# Redesigning a minibinder against Paenibacillus dTMP kinase

The target was dTMP kinase from Paenibacillus.

Target sequence: MRRTGHLVVVEGISACGKSHLIEQLAPHLLLYGHSVYVFEWNSNRVIRALTAYLVKKRWLTTNIYSFLQWISFMVDYFCIIIPKLAWGHTLICDRYIYTGLVRDEANQANPKFGNWLLKWARKPDLVFFVDRSPEECYQRMLLRGKKLFHMNQAILSNEQIKNKDLFYLRRCRRIYHRIFSQLMRSQSLQVHILRDGWDEMLFYVDSYFTDHQFMETKAR

Starting binder: GLLRSLYRYFRDRADAGDDDIDEAALALAGELIYDRLRELVDEGLVKMSDDSIRARVRYYIRFFRRR

Here is the predicted structure of the unmutated complex.
């Protein structure tokens, strides 16, 4: 096999609308003729069960949470991501290394492993950052009856912070913007900030996969 | 891929100076896209309701109609 697949990463804070865009992107790429695999960050059932157990026992620390996330990712990276790419699949990753980097910083965990892995891991061909406001994301979480899980003890213990989940979401968004701005400059990473949904994503996807055949005259 | 082939077809006609909108070709393209999306849903590769499939077909047909 001479060719490798493509790695497309979709990132964003919780409840930003990534799932909707991935649901639109996957059939588009399949119609285009790609072999598509959708990968989800932290989907390992054993690691999730262990995390839930440690939360129940109040044994979960910020660094243990970070460690479990990275172990889950490393297993998925070598057992799923790399093999699927080697087989020629186009992977749509619902979160990638950048989620781990953001969560480590937002939770004040040790950043060393994530930063080391960033140097070695497969660089994505495309990164989409779905930039929905934290206030909208928080309201979307409330409407769905979901509660945000996070481990920043400074936030959790601060009685002056009235809405700890919203505060955490705002922190994550700031970290995303900083990290991607840095990576776009230092590594020429193709990161596209999405504010207008599917039409915007479609433009960049088609530019990458068809060079110029789908929407060659409009780029913003 | 189906979508790439359809795009090339409609683009080649526009490049050749064909000003007429071929409604029969657009209808056939819509049927082909619908059938392919239905197959993908039946195979479990995507999750789309019938309404969502038809909306996606209309989206692509609008795109082809413009170029």
């Amino acid at each position: 096999m001479r060719r490798t697949g493509h790695l497309v990463v979709v990132e964003g804070i919780s409840a930003c609308g990534k799932s909707h865009l991935i649901e639109q992107l996957a059939p588009h790429l399949l119609l285009y003729g790609h072999s598509v695999y959708v990968f989800e960050w932290n989907s390992n059932r054993v690691i999730r069960a262990l995390t839930a157990y440690l939360v129940k026992k109040r044994w979960l620390t910020t660094n243990i949470y970070s460690f479990l996330q990275w172990i889950s990712f490393m297993v998925d990276y070598f057992c799923i991501i790399i093999p699927k790419l080697a087989w020629g699949h186009t992977l749509i990753c619902d979160r990638y290394i950048y989620t781990g980097l953001v969560r480590d910083e937002a939770n004040q965990a040790n950043p060393k492993f994530g930063n080391w892995l960033l140097k070695w891991a497969r660089k994505p061909d495309l990164v989409f950052f779905v930039d929905r406001s934290p206030e909208e994301c928080y309201q979307r979480m409330l409407l769905r009856g979901k509660k945000l899980f996070h481990m920043n003890q400074a936030i959790l213990s601060n009685e002056q912070i009235k809405n700890k989940d919203l505060f955490y979401l705002r922190r994550c968004r700031r970290i995303y913007h900083r990290i991607f701005s840095q990576l776009m400059r230092s590594q020429s990473l193709q990161v596209h900030i999405l504010r207008d949904g599917w039409d915007e994503m479609l433009f960049y996807v088609d530019s990458y996969f068809t060079d110029h055949q789908f929407m060659e005259t409009k780029a913003r | 891929g189906l979508l790439r082939s359809l795009y090339r077809y409609f683009r080649d006609r526009a490049d050749a100076g064909d000003d007429d909108i071929d409604e029969a070709a657009l209808a056939l393209a819509g049927e082909l896209i619908y059938d392919r999306l239905r197959e993908l849903v039946d195979e479990g590769l995507v999750k789309m309701s019938d309404d969502s499939i038809r909306a996606r077909v209309r989206y692509y047909i609008r795109f082809f109609r413009r170029r």

All structures and changes in binding described here were computed, not measured.

## The contacts around target Leu31

Round 1 tried Ile33Tyr in the binder's second helix, where isoleucine only grazed target Leu31. Predicted engagement of the target waned sharply. No reliable bound structure emerged, perhaps because the larger ring did not fit.

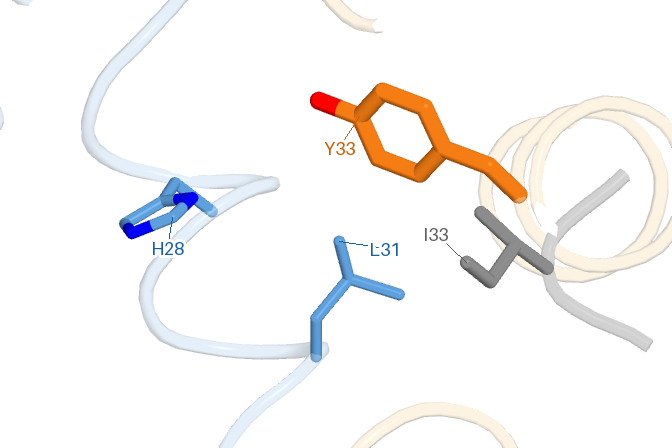
Ile33Tyr beside target His28 and Leu31, with the old side chain gray, the new one orange and target residues blue. Each close-up shows one of several predicted models, with close polar atoms joined by dashes; the description keeps to bonds found in a majority of the models.

Round 2 combined Val46Ala/Arg56Leu/Phe63Tyr. Loop residue Val46 had rested on target Pro27; in the third helix, Arg56 had hydrogen-bonded to target Gln24's backbone and Phe63 had touched target Met215. Carrying these swaps, the binder was predicted to bind worse than the starting design. Its placement was uncertain, leaving the cause unclear.

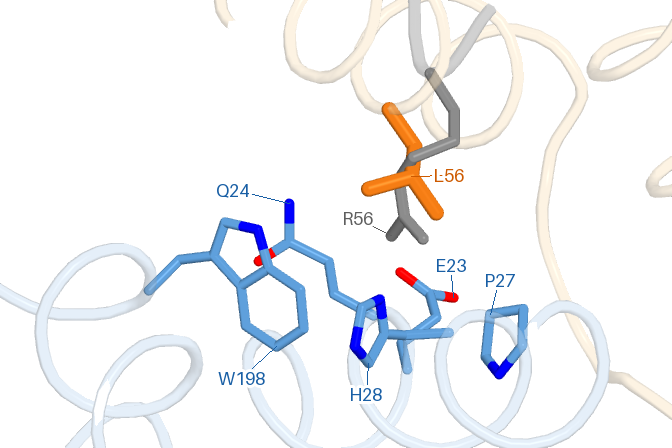
Arg56Leu near target Glu23, Gln24, Pro27, His28 and Trp198.

Round 3 made Leu3Trp in the first helix, where leucine lay against target Leu31 and Tyr32 and shared a backbone hydrogen bond with Leu31. Predicted affinity improved, and this became the current lead. The binder shifted, and tryptophan kept those contacts while reaching target His28 and hydrogen-bonding to target Asp206. Its broad ring and NH donor probably suited this partly hydrophobic, partly polar patch.

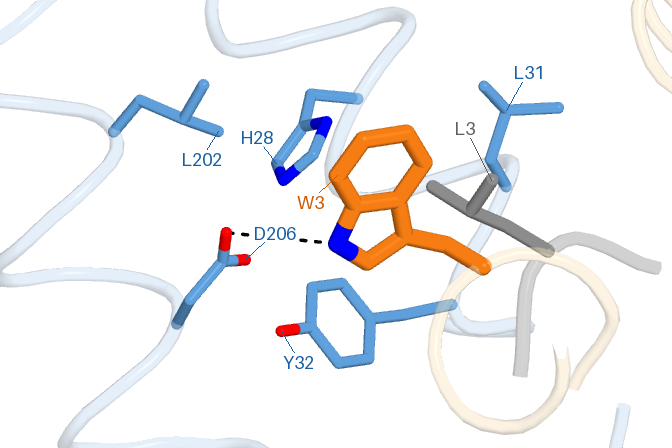
Leu3Trp among target His28, Leu31, Tyr32, Leu202 and Asp206.

Round 4 paired Leu40Phe/Arg56Met. Leu40, in the second helix, had touched target Leu30, while Arg56 now hydrogen-bonded to target Glu23 and Gln24 and leaned on Pro27. I'd call the pair a predicted winner, and it became the current lead. Phe40 spanned target Leu30 and Leu31, Met56 retained the Pro27 contact, and binder Leu45 and Val46 settled onto Leu30. Better hydrophobic packing may have outweighed the lost hydrogen bonds, though neither swap was tested alone.

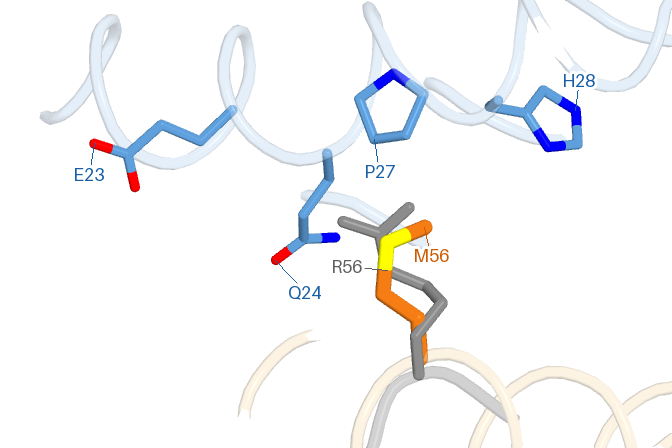
Arg56Met beside target Glu23, Gln24, Pro27 and His28.

## The third helix and its neighbors

Round 5 tried Phe40Leu/Tyr59Leu. Phe40 had covered target Leu30 and Leu31; Tyr59 had nestled against target Trp198, Asp199 and Leu202, hydrogen-bonding to Asp199. Following these swaps, the binder was expected to bind much less tightly. Leu40 reached only Leu30, Leu59 only Trp198, and binder Leu2 and Trp3 lost their backbone bonds to Leu31. The smaller side chains probably covered too little surface.

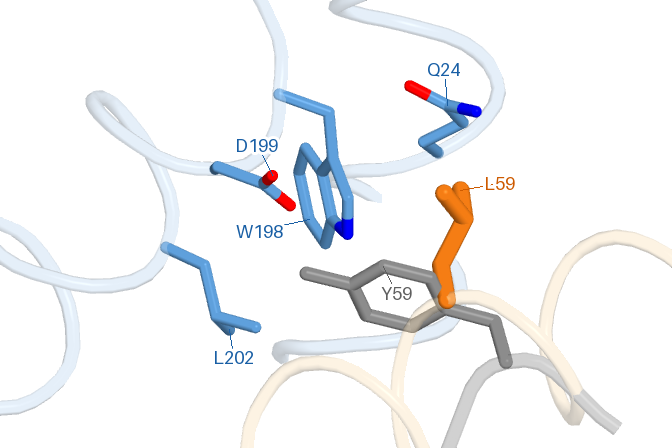
Tyr59Leu near target Gln24, Trp198, Asp199 and Leu202.

Round 6 made Tyr60Trp, replacing a tyrosine that hydrogen-bonded to target His28 and packed against His28 and Leu31. Modelled engagement fell steeply. The complex could not be placed with confidence, but tryptophan may have been too bulky or unable to reproduce the hydroxyl's bond.

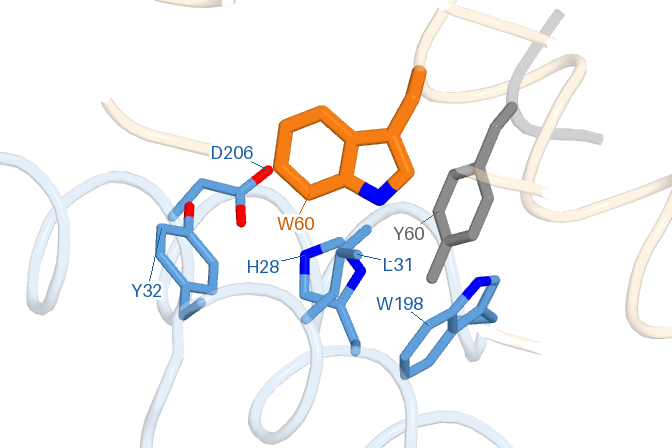
Tyr60Trp among target His28, Leu31, Tyr32, Trp198 and Asp206.

Round 7 combined Gly1Asp/Trp3Leu/Phe40Tyr. The terminal glycine had skimmed target Leu31, Tyr32 and Gly33, Trp3 had bridged the Leu31 patch and Asp206, and Phe40 had covered Leu30 and Leu31. This binder was predicted to bind worse than the current lead. In a shifted arrangement, Asp1 and Tyr40 hydrogen-bonded to the target backbone, but Leu3 missed His28 and Asp206. Undoing round 3's gain plausibly outweighed the new bonds.

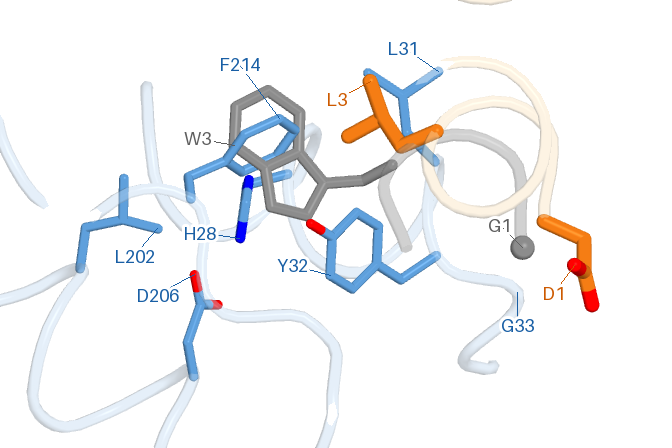
Trp3Leu and Gly1Asp near target His28, Leu31, Tyr32, Gly33, Leu202, Asp206 and Phe214.

Round 8 tested Tyr60Phe, removing the hydroxyl from the ring that sat against target His28 and Leu31. Predicted affinity was greatly reduced, and no dependable complex emerged. Together with round 6, this suggested that an aromatic ring alone was insufficient and that the hydroxyl's bond to His28 mattered.

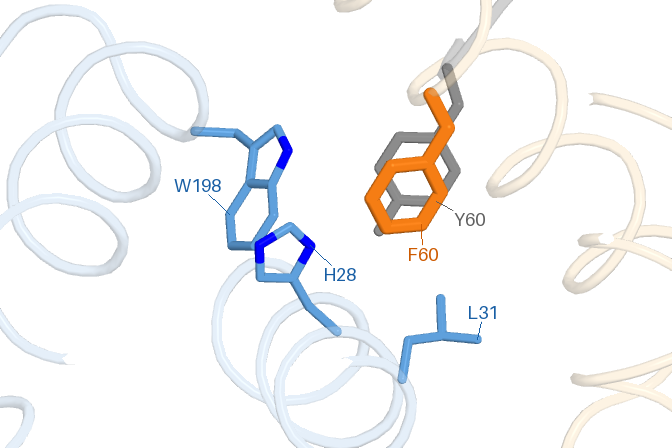
Tyr60Phe beside target His28, Leu31 and Trp198.

## The first helix and the target surface around Tyr32

Round 9 made Trp3Lys, at the residue touching target His28, Leu31, Tyr32 and Asp206. I'd call it a heavy loser for predicted binding. Lysine found no lasting contact and the binder moved, with a new salt bridge from binder Arg11 to target Asp206 failing to compensate. A flexible, charged chain was probably a poor substitute for the ring's broad face.

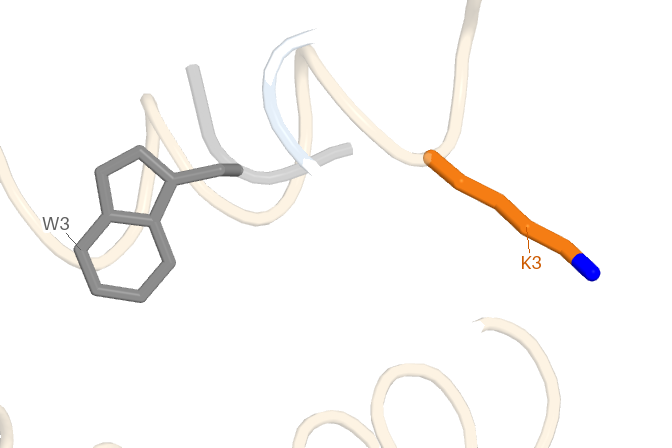
Trp3Lys, with the old binder laid onto the new pose and no target residue close enough to draw.

Round 10 paired Trp3Leu/Val46Leu, changing the binder's link to target Asp206 and a loop contact with target Leu30. The binder was then expected to bind less tightly. Leu46 extended to target Ala26 and Pro27, but Leu3 missed Asp206, and binder Tyr60 stopped packing against His28. The extra loop contacts apparently could not offset losing tryptophan.

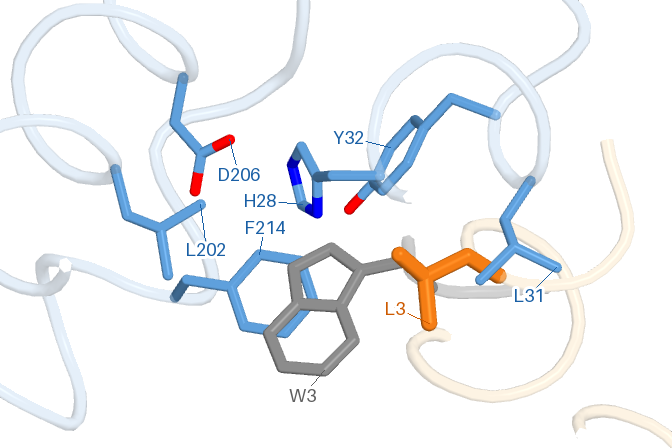
Trp3Leu among target His28, Leu31, Tyr32, Leu202, Asp206 and Phe214.

Round 11 tried Arg4Val/Phe40Met. Arg4 had leaned on target Phe214, and Phe40 on target Leu30 and Leu31. Computed engagement dropped substantially. Val4 touched target Tyr32 and Gln213 instead, while Met40 kept both leucines. These contacts did not explain so large a loss.

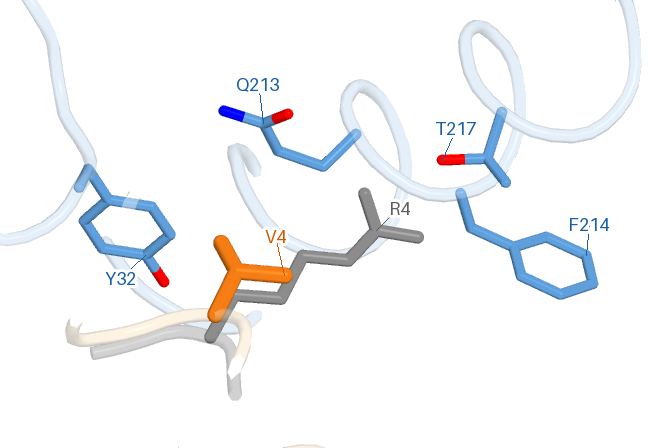
Arg4Val near target Tyr32, Gln213, Phe214 and Thr217.

Round 12 combined Trp3Ser/Leu37Tyr, altering residues in the first and second helices that both met target Leu31. Carrying them, the binder was predicted to bind far worse than the current lead. No trustworthy structure resulted. Serine may have left a gap, or tyrosine may have crowded the site.

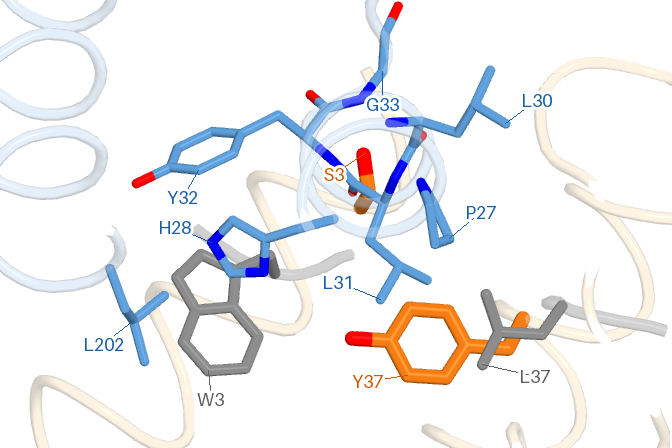
Trp3Ser and Leu37Tyr, laid onto the earlier design's pose, near target Pro27, His28, Leu30, Leu31 and Tyr32.

Round 13 made Gly1Asp/Trp3Leu, changing the terminus that brushed target Leu31 through Gly33 and the ring that reached target Asp206. Predicted affinity declined. Asp1 remained peripheral, and Leu3 held only Leu31 and Tyr32. As in rounds 7 and 10, leucine's shorter reach was the likely cost.

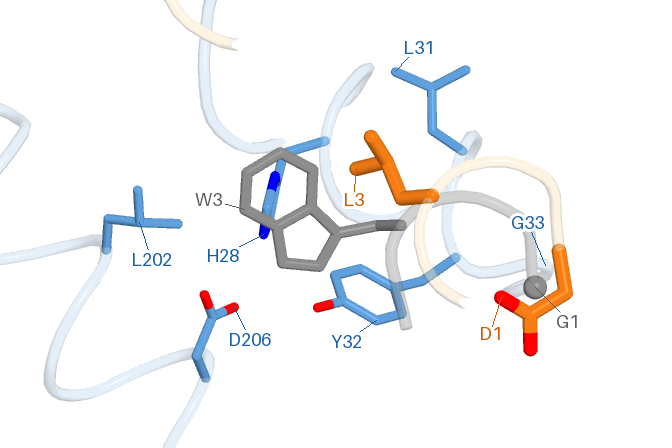
Trp3Leu and Gly1Asp beside target His28, Leu31, Tyr32, Gly33, Leu202 and Asp206.

## The edges and center of the interface

Round 14 combined Arg4Trp/Leu45Arg/Ser52His. Arg4 had touched target Phe214 and Leu45 target Leu30, while Ser52, in the third helix, had no consistent partner. I'd call this set a predicted winner, and it became the current lead. Trp4 spread across target Tyr32, Asp206, Phe209, Thr210 and Gln213. Arg45 kept Leu30 and hydrogen-bonded to target His34's backbone, and His52 met target Glu23. The wider footprint probably helped, though no single swap could be credited.

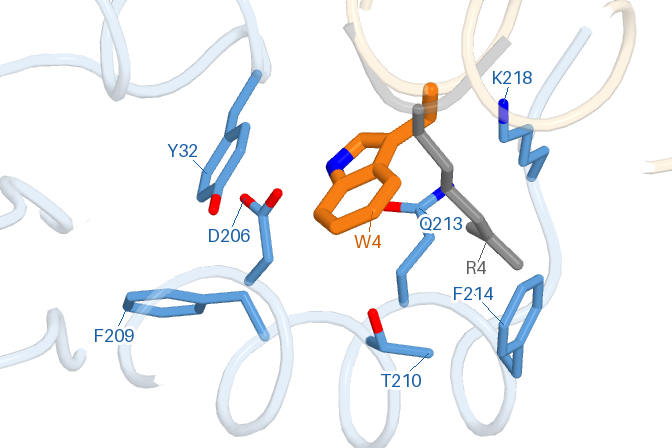
Arg4Trp among target Tyr32, Asp206, Phe209, Thr210, Gln213, Phe214 and Lys218.

Round 15 tried Phe40Tyr/Val46Ser/Tyr59Ile. Phe40 and Val46 had both rested on target Leu30, and Tyr59 on target Trp198, Asp199 and Leu202. Following these swaps, much weaker binding was expected. The docking position was unresolved, but added polarity near Leu30 and removal of the hydroxyl that bonded to Asp199 were both plausible causes.

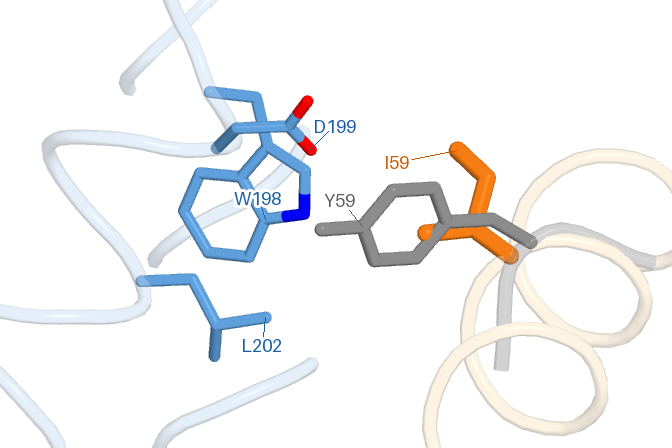
Tyr59Ile, laid onto the earlier design's pose, near target Trp198, Asp199 and Leu202.

Round 16 made Leu2Lys/Ile33Val/Phe40Leu. All had met target Leu31: Leu2 through a backbone bond, Ile33 glancingly and Phe40 through its ring. Predicted engagement weakened greatly. The binder shifted, Lys2 had no stable partner, Val33 stayed marginal, and Leu40 reached only Leu30. Binder Gly1 and Trp3 also lost backbone bonds, suggesting that the first helix had slipped from its anchor.

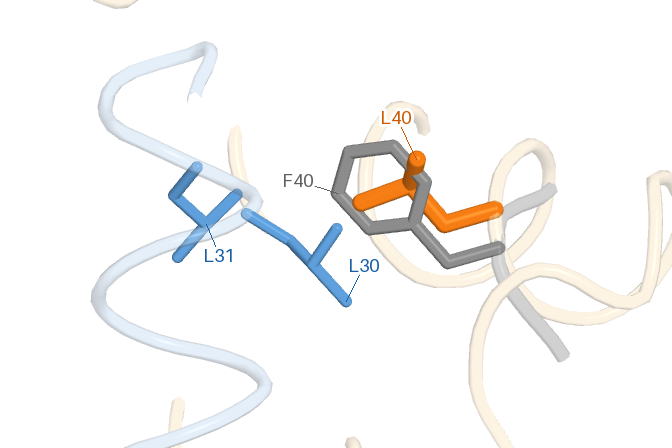
Phe40Leu beside target Leu30 and Leu31.

Round 17 combined Leu2Ala/Ile33Asp/Met56Ala. Leu2 had bonded to target Leu31's backbone, Ile33 had grazed that residue, and Met56 had lain on target Gln24 and Pro27. This binder was predicted to bind far worse than the current lead, and it yielded no credible complex. Trimming hydrophobic side chains and placing a charge near Leu31 could each have contributed.

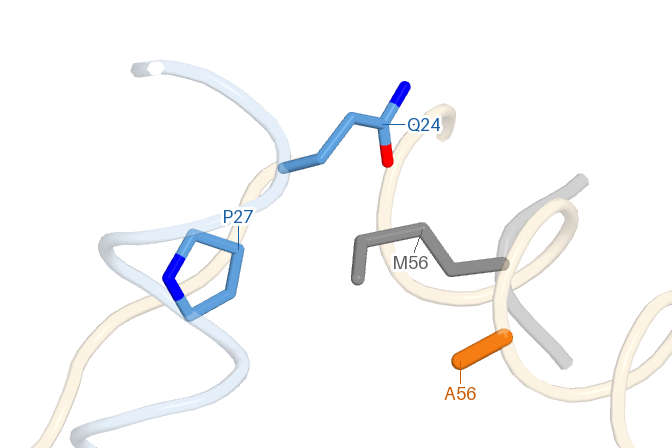
Met56Ala, laid onto the earlier design's pose, near target Gln24 and Pro27.

## What this target favors

The best design came from round 14 and carried Leu3Trp/Arg4Trp/Leu40Phe/Leu45Arg/Ser52His/Arg56Met. It was predicted to bind far better than the start, with a confidently modelled interface.

Final binder: GLWWSLYRYFRDRADAGDDDIDEAALALAGELIYDRLREFVDEGRVKMSDDHIRAMVRYYIRFFRRR

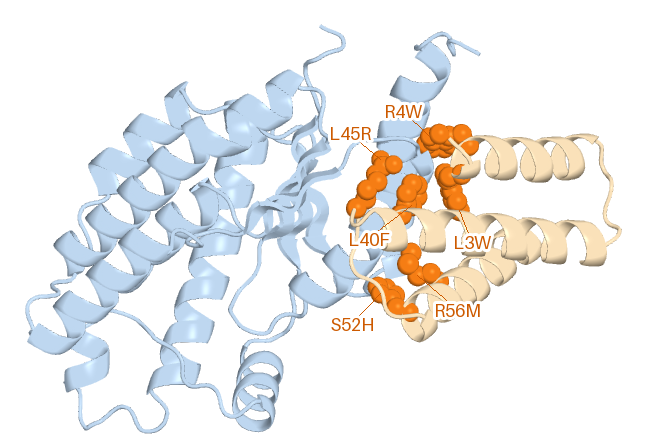
The final complex, with the target pale blue, the binder pale orange and side chains that differ from the start as orange spheres.

The predictions favored hydrophobic coverage of target Pro27, Leu30, Leu31 and Tyr32, with the binder's N-terminus held by backbone hydrogen bonds. The clearest preferences were for ring side chains that also made a hydrogen bond: binder Trp3 to target Asp206, and binder Tyr60 to target His28.

Other preferences rested on combined swaps and were less certain. These were Phe40 over target Leu30 and Leu31, Met56 on Pro27, Tyr59 beside Trp198 and Asp199, and Trp4 reaching Phe209. Binder Arg45 and His52 supplied polar side chains at the rim.

The predictions argued against smaller or charged residues at binder position 3, phenylalanine or tryptophan at 60, and tyrosine at 33. More tentatively, they discouraged losing the rings at 40 and 59 or adding charge at 2 and 33, near target Leu31.